Side-chain edits to a minibinder against a Prevotella DUF4827 domain-containing protein

Target, a DUF4827 domain-containing protein from unclassified Prevotella (possibly one domain of it): MKKILFIMIALAAVLSSCNDYETYGDKKEKERTAIAKFIADRSIVVISEDQFNQQGHTTNVSRNEYVKLDKSGVYMQIERVGCGSALQDGETTRLVCRFSEYDILQDTASVTNNDPDIYYRGKSVVTLPDIVQISRTSGSFTASFESGLMLLVNQSASVPSGWLVPLSYIKVGRPQSLTDECAKVHLIVPHSQGHARASSNVSPYYYEITYQRES

Starting binder, 94 residues: GKARKFARKAMAKFMKEFMELAEEAEDDDDDDEVEKKFVEKIKKRLIKLKKKVKKEFKNSDDDDDDDDENERNIMKQLDEMERILDFNIKEFDQ

Predicted structure:
Amino acid sequence: MKKILFIMIALAAVLSSCNDYETYGDKKEKERTAIAKFIADRSIVVISEDQFNQQGHTTNVSRNEYVKLDKSGVYMQIERVGCGSALQDGETTRLVCRFSEYDILQDTASVTNNDPDIYYRGKSVVTLPDIVQISRTSGSFTASFESGLMLLVNQSASVPSGWLVPLSYIKVGRPQSLTDECAKVHLIVPHSQGHARASSNVSPYYYEITYQRES
Amino acid sequence: GKARKFARKAMAKFMKEFMELAEEAEDDDDDDEVEKKFVEKIKKRLIKLKKKVKKEFKNSDDDDDDDDENERNIMKQLDEMERILDFNIKEFDQ
Repeated sequence: MKKILFIMIALAAVLSSCNDYETYGDKKEKERTAIAKFIADRSIVVISEDQFNQQGHTTNVSRNEYVKLDKSGVYMQIERVGCGSALQDGETTRLVCRFSEYDILQDTASVTNNDPDIYYRGKSVVTLPDIVQISRTSGSFTASFESGLMLLVNQSASVPSGWLVPLSYIKVGRPQSLTDECAKVHLIVPHSQGHARASSNVSPYYYEITYQRES
Repeated sequence: GKARKFARKAMAKFMKEFMELAEEAEDDDDDDEVEKKFVEKIKKRLIKLKKKVKKEFKNSDDDDDDDDENERNIMKQLDEMERILDFNIKEFDQ
């Protein structure tokens, strides 16, 4: 019986040595669960891409509809489609972006350039709009941060791929009249469509973003 | 994912069953032949567990390459447990 006890202890030690190990698959499962919880907690109604197409590329804001886009895995609500024109093939321009970022795994607010009471190195973040230089070629977008808070905080000009997803569906004109509004979207961005730190940590982020041409 | 969670649950259940069977056998004398047969029985259960876990990884959703690494890590643990049982079975023959 004493030998059997030592055997039990040895087997338990083998199992205990690996209890804290997380694989990429485990991290992806945590991401999926956190997104599902975020969707439930916010009473988000998810519609399919087919339904989104049938509705003429709209999401019902009063029902809190988000479309899940199959290729990217991004969940998108178009709150405001915007004014003017969409980005055109062959166009290179600058977009002014205002945003808030929310860390879904940690369940906490992250970076924003929309709150005058928040400061980055002594400057109100509202003085640091994110300027995105962007080109559209044959339906594809190429973008980089030229200035702003994302560039400073992430030490990178790389624009998260998830930020480009709405550009196929929205108008990015600068408001010219009292009835014009800039485009506004809500995004749940999986790690593969996020910034480099999101990809490395397998972390999903929620964004509220407005887009308009600089001029 | 699913296959790794299944495997971890099955390994925990195996250990619980081992402890329960060991408690039921606690009244026996320290007869080496009886203890050896008990450990051989546990080894047979471990071999069945290894087969069940390997089958679960074959049947799992193939999202990416992480399932291959998960399978290797878990099978390494199960192989080490089998080596511990084999060592002790051999010790009873001395």

The site is the target's N-terminal stretch: a largely hydrophobic helix presenting Ile4, Ile7, Met8, Leu11, Val14 and Leu15, followed by a more polar segment from Ser17 to Asp26. The binder meets it with three helices. All structures here are computed, and every outcome is a prediction drawn from them, not a measurement. Edits are made in the binder, and each design is compared with the baseline, the best design so far.

The first design, Gln94→Asn, leaves predicted affinity essentially unchanged. Neither amide holds a steady target contact from the binder's C-terminus, so the shorter side chain probably has little to alter. The starting binder remains the baseline.

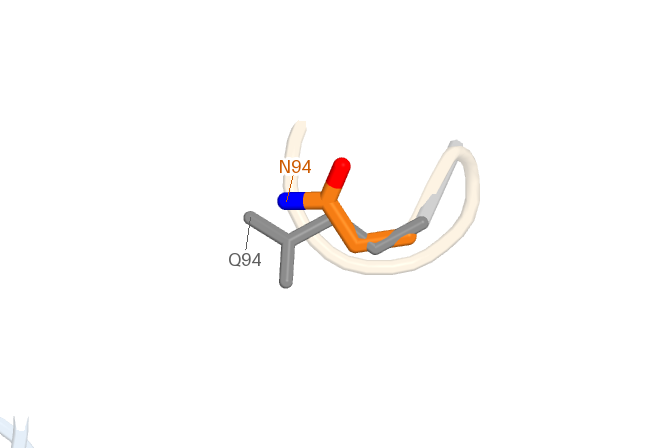
Gln94→Asn, with the old binder laid onto the new pose and no target residue near enough to draw; close-ups show old side chains in gray, new ones in orange and target residues in blue. Here and below, any dashes link polar atoms that lie close in one sampled model; the discussion ignores those that don't recur across predictions.

With Asn88→Tyr, predicted affinity is higher. Both residues lie against target Ile7 from helix 3, but an aromatic ring plausibly covers this aliphatic side chain better than a small polar amide does. Contacts also appear far away, between the binder and target Asp20 and Thr23. This design becomes the baseline.

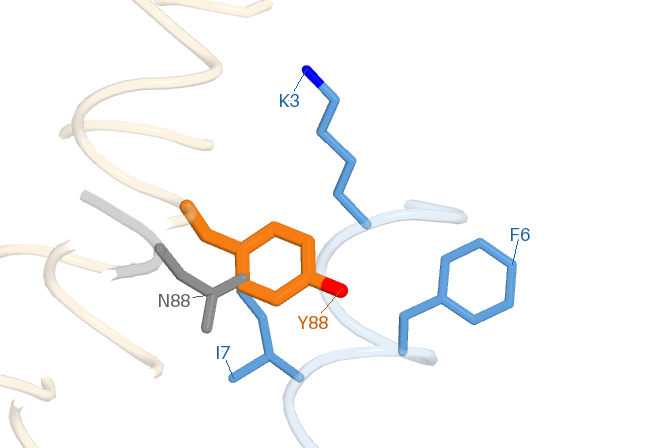
Asn88→Tyr with target Lys3, Phe6 and Ile7.

Asn73→Phe lowers predicted affinity. The asparagine, in helix 3, only grazes target Asn19, and the variant cannot be placed reliably on the target, so contacts do not explain the loss. Asn73 stays.

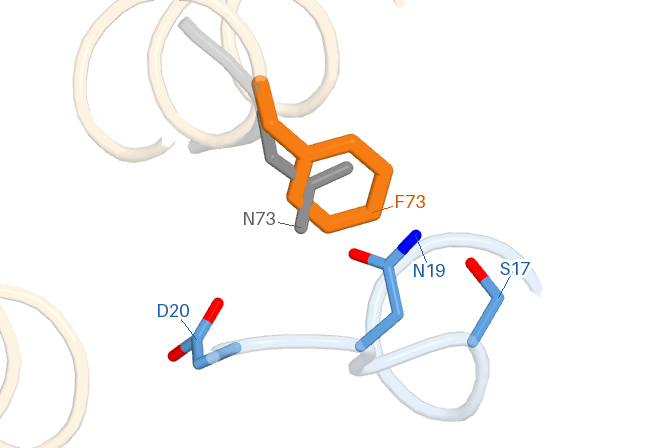
Asn73→Phe laid onto the earlier pose, with target Ser17, Asn19 and Asp20.

For Asn70→Phe, predicted affinity is much lower. From helix 3, Asn70 rests against target Asp20 and Tyr21 and hydrogen-bonds to the Tyr21 backbone. Phenylalanine brings no polar group to this polar loop, which may be the difficulty, though its pose is too uncertain to tell. The edit is dropped.

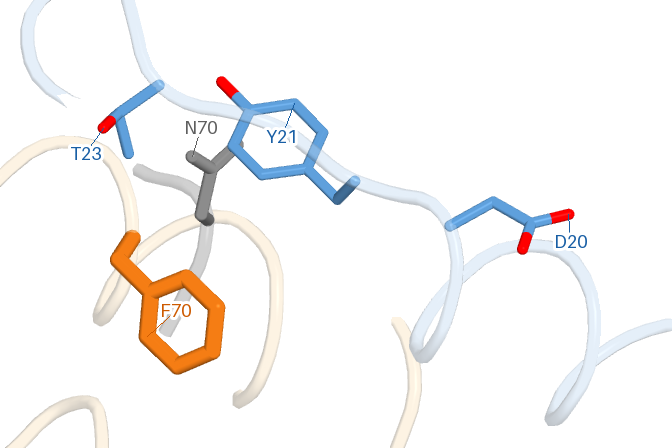
Asn70→Phe with target Asp20, Tyr21 and Thr23.

Combining Met15→Ile, Glu35→Leu and Asn73→Phe gives lower predicted affinity. In the baseline, binder Met15 in helix 1 touches target Leu11, Ala12 and Leu15, while Glu35 in helix 2 lies against Ile4 and hydrogen-bonds to the Met1 backbone. No dependable pose emerges. Since Asn73→Phe is unfavorable alone, the other two edits cannot be judged, and none is kept.

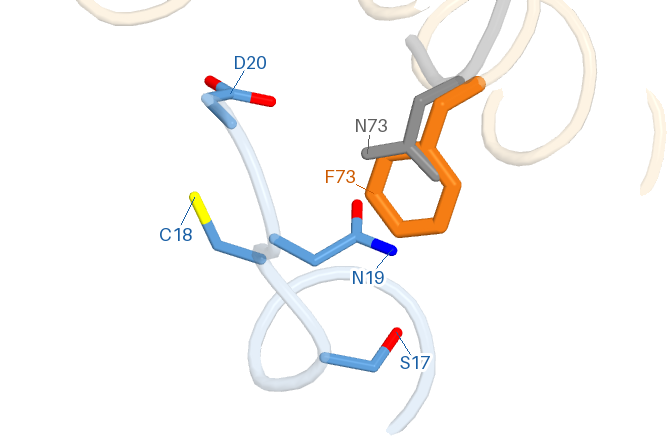
Asn73→Phe from the combined design, laid onto the earlier pose, with target Ser17, Cys18, Asn19 and Asp20.

Predicted affinity falls with Met11→Ala. The methionine reaches from helix 1 to target Leu15, and a methyl group is probably too short to preserve that hydrophobic contact, although the variant's placement is uncertain. Met11 is retained.

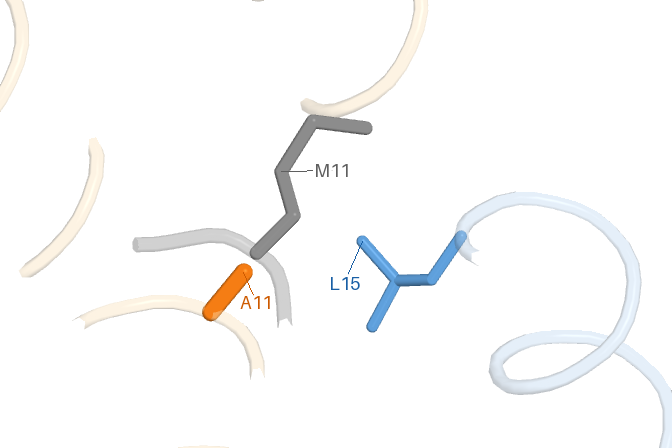
Met11→Ala with target Leu15.

Ala25→Gln makes no appreciable difference to predicted affinity. Alanine in helix 1 just brushes target Met1, and glutamine brushes Ile4 as well. Such glancing contact appears to add little, and the baseline stands.

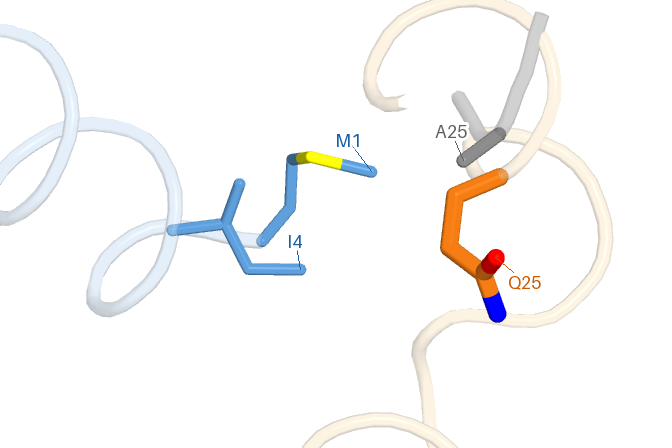
Ala25→Gln with target Met1 and Ile4.

The design carrying Arg8→Trp, Ala25→Val and Asp67→Ser has much lower predicted affinity. Binder Arg8, in helix 1, had contacted target Cys18 and formed a salt bridge with Asp20, which tryptophan cannot do. Asp67, in helix 3, had touched Thr23 and made a backbone hydrogen bond to Tyr21, while Ala25 was peripheral. With simultaneous edits and no trustworthy pose, the cause is unresolved, and all are discarded.

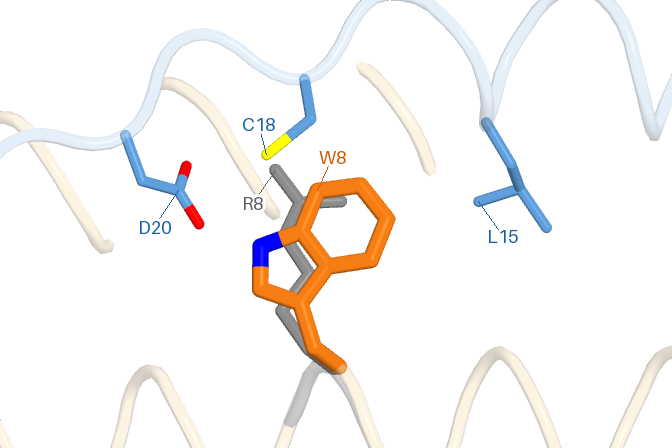
Arg8→Trp laid onto the earlier pose, with target Leu15, Cys18 and Asp20.

Asn70→Tyr raises predicted affinity. The pose shifts, and Tyr70 settles against target Thr23, giving up the asparagine's contacts with Asp20 and Tyr21. Binder Asp66 gains hydrogen bonds to Thr23 and the Gly25 backbone, and Met11 reaches Cys18, while Gly1 loses its hydrogen bonds. The contrast with phenylalanine suggests that a ring suits this polar loop when it carries a hydroxyl, although Tyr70 shows no steady hydrogen bond in this model. This is the new baseline.

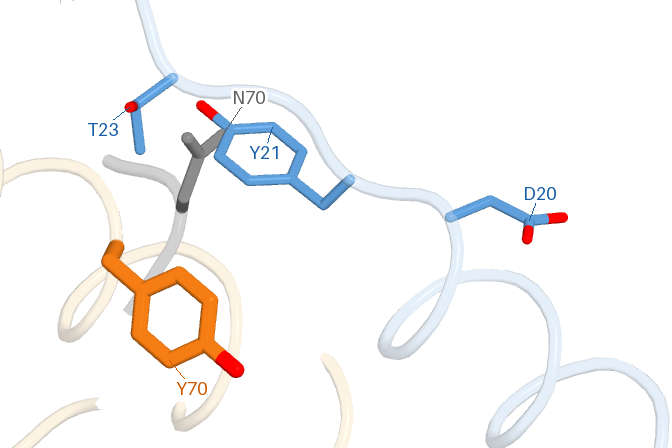
Asn70→Tyr with target Asp20, Tyr21 and Thr23.

Together, Arg8→Lys, Lys51→Arg and Asn73→Tyr yield higher predicted affinity. In the shifted pose, binder positions 8 and 51 have no lasting target contact before or after editing. Asn73 touched target Tyr21; Tyr73 keeps that contact and also lies against Ser17, hydrogen-bonding to it. Nearby, binder Ile74 gains contact with Cys18. The tyrosine offers a plausible explanation, but its effect is not isolated. All three edits are carried forward.

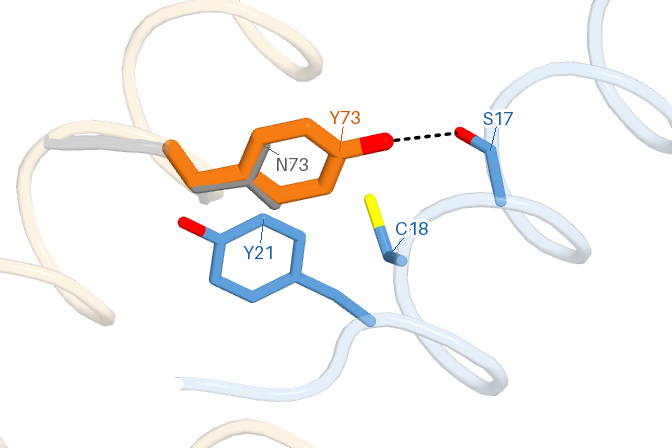
Asn73→Tyr with target Ser17, Cys18 and Tyr21.

After Tyr73→Phe, predicted affinity is about the same. The hydrogen bond to target Ser17 disappears, but the ring still meets Ser17 and Tyr21 and adds Cys18, while binder Tyr70 hydrogen-bonds to the Cys18 backbone. The hydroxyl at 73 thus seems dispensable. Phenylalanine was unfavorable here earlier, so its acceptance may depend on Tyr70 and the shifted pose. The baseline keeps Tyr73.

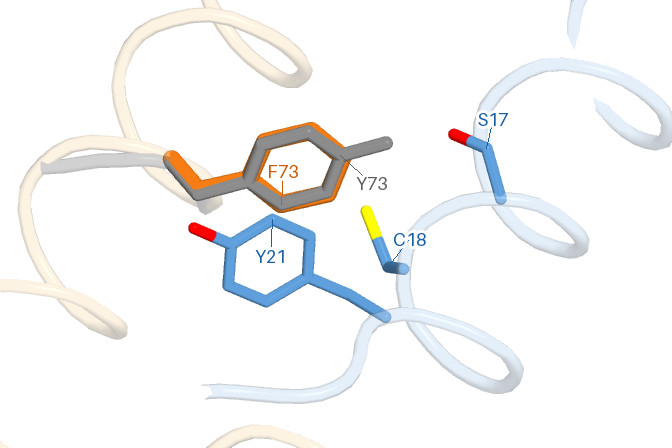
Tyr73→Phe with target Ser17, Cys18 and Tyr21.

Met15→Phe has no clear effect on predicted affinity. The ring meets the same target residues as the methionine, Ala12 and Leu15, suggesting that either hydrophobic side chain covers this patch adequately. The edit is not adopted.

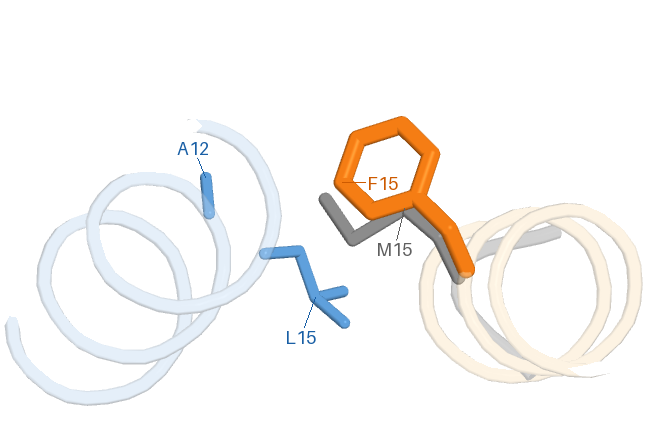
Met15→Phe with target Ala12 and Leu15.

Predicted affinity is far lower with Lys8→Leu, Phe18→Trp and Tyr73→Val. Binder Leu8 gains a contact with target Asn19. In helix 1, Trp18 keeps target Met8 and Leu11 but trades Ile7 for Ala12 and Leu15, while its binder neighbors Phe14, Met15 and Met19 lose contacts. Val73 retains Tyr21 but no longer reaches Ser17. Crowding by the indole and loss of the ring at 73 are both possible causes, and the design is set aside.

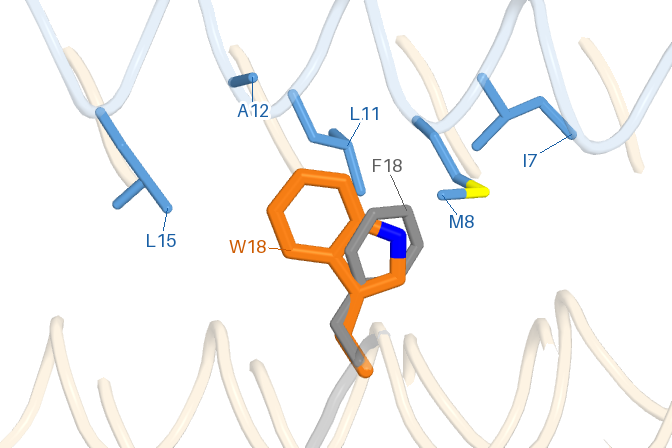
Phe18→Trp with target Ile7, Met8, Leu11, Ala12 and Leu15.

A design with Glu26→Ala, Ile42→Leu and Asp66→Met comes out lower in predicted affinity. Binder loop residue 26 still touches target Met1, and Leu42 in helix 2 makes firmer contact with Leu11. Met66, in helix 3, merely rests on Gly25: it removes the aspartate's like-charge approach to target Asp26, but also its hydrogen bonds to Thr23 and the Gly25 backbone. Losing those bonds may outweigh the gains, though no edit is tested alone. The baseline is unchanged.

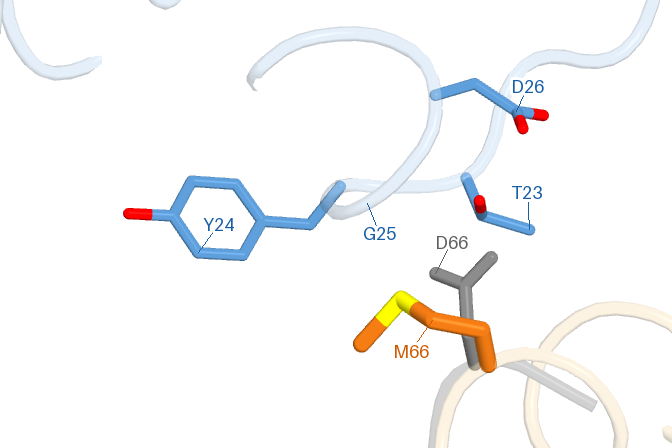
Asp66→Met with target Thr23, Tyr24, Gly25 and Asp26.

Phe14→Ile leaves predicted affinity roughly level. The isoleucine, in helix 1, loses the ring's contact with target Leu15, and smaller rearrangements occur along the target helix. That contact appears expendable, perhaps because other binder residues also cover Leu15. Phe14 remains.

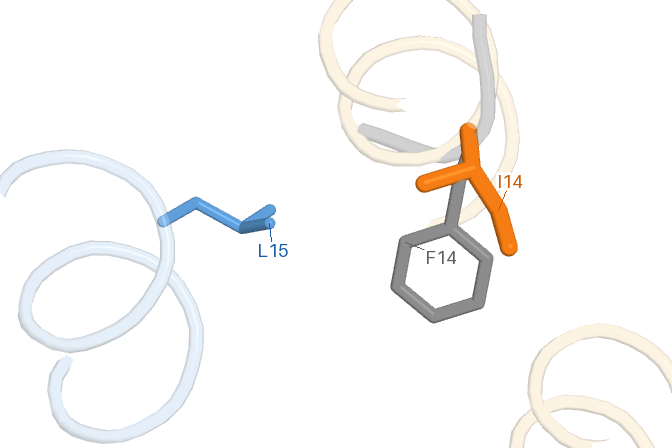
Phe14→Ile with target Leu15.

With Phe18→Met, Leu78→Phe and Phe87→Tyr, predicted affinity is higher. Binder Met18 keeps target Met8 and Leu11 but releases Ile7, and Phe38 in helix 2 now meets both Ile7 and Met8. Tyr70 gains a hydrogen bond to the target Cys18 backbone, while Ile84 loses Ala10. Positions 78 and 87 in helix 3 make no steady target contact in either form. Flexible methionine may let its neighbors fit more closely, but the other edits could act through the binder's fold. All three are kept.

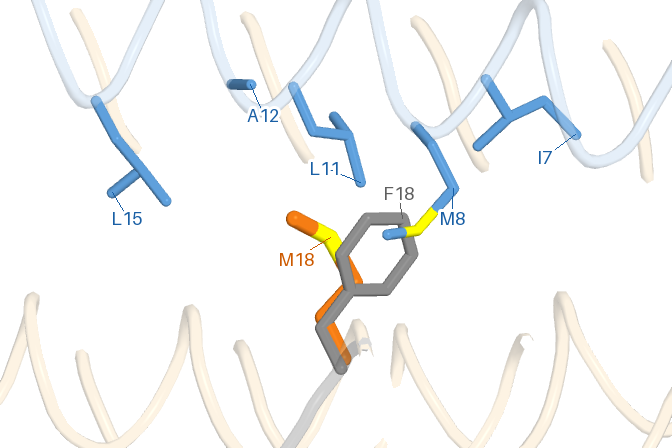
Phe18→Met with target Ile7, Met8, Leu11, Ala12 and Leu15.

This last design is the best overall, with a confidently modelled interface and much higher predicted affinity than the start. It carries Arg8→Lys, Phe18→Met, Lys51→Arg, Asn70→Tyr, Asn73→Tyr, Leu78→Phe, Phe87→Tyr and Asn88→Tyr.

Final sequence: GKARKFAKKAMAKFMKEMMELAEEAEDDDDDDEVEKKFVEKIKKRLIKLKRKVKKEFKNSDDDDDDDDEYERYIMKQFDEMERILDYYIKEFDQ

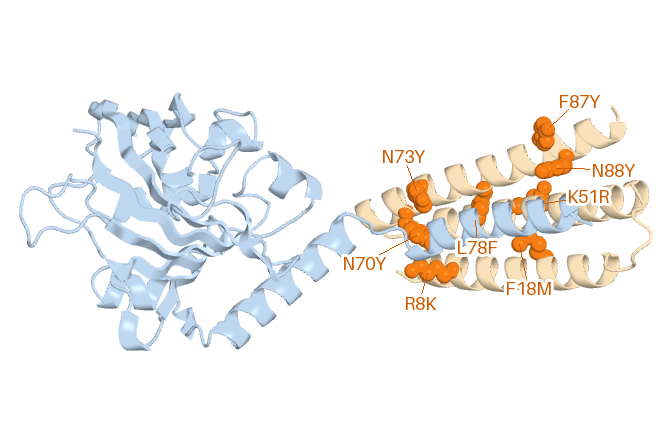
The final complex, with the target in pale blue, the binder in pale orange and side chains that differ from the start as orange spheres.

For this target, the predictions favor hydrophobic cover along the N-terminal helix. Binder Met11, Met15, Met18, Met19, Phe38, Met81, Ile84 and Leu85 surround the face running from target Ile4 to Leu15, and Tyr88 improves on asparagine against Ile7. Position 11 appears to need a long side chain, position 15 accepts methionine or phenylalanine, and methionine at 18 belongs to the best combination.

Against the target's polar segment, the predictions favor rings combined with hydrogen-bonding groups: tyrosine at binder position 70, an aromatic residue at 73 beside Ser17 and Tyr21 once Tyr70 is present, and probably a hydrogen-bonding side chain such as Asp66 beside Thr23 and Gly25. Binder Glu69 adds hydrogen bonds to this segment, and Arg4 pairs with target Asp26. The predictions disfavor alanine at 11, phenylalanine at 70, and phenylalanine at 73 alongside Asn70. Tryptophan at 8 or 18, valine at 73 and methionine at 66 warrant caution, though each is seen only in combination with other edits.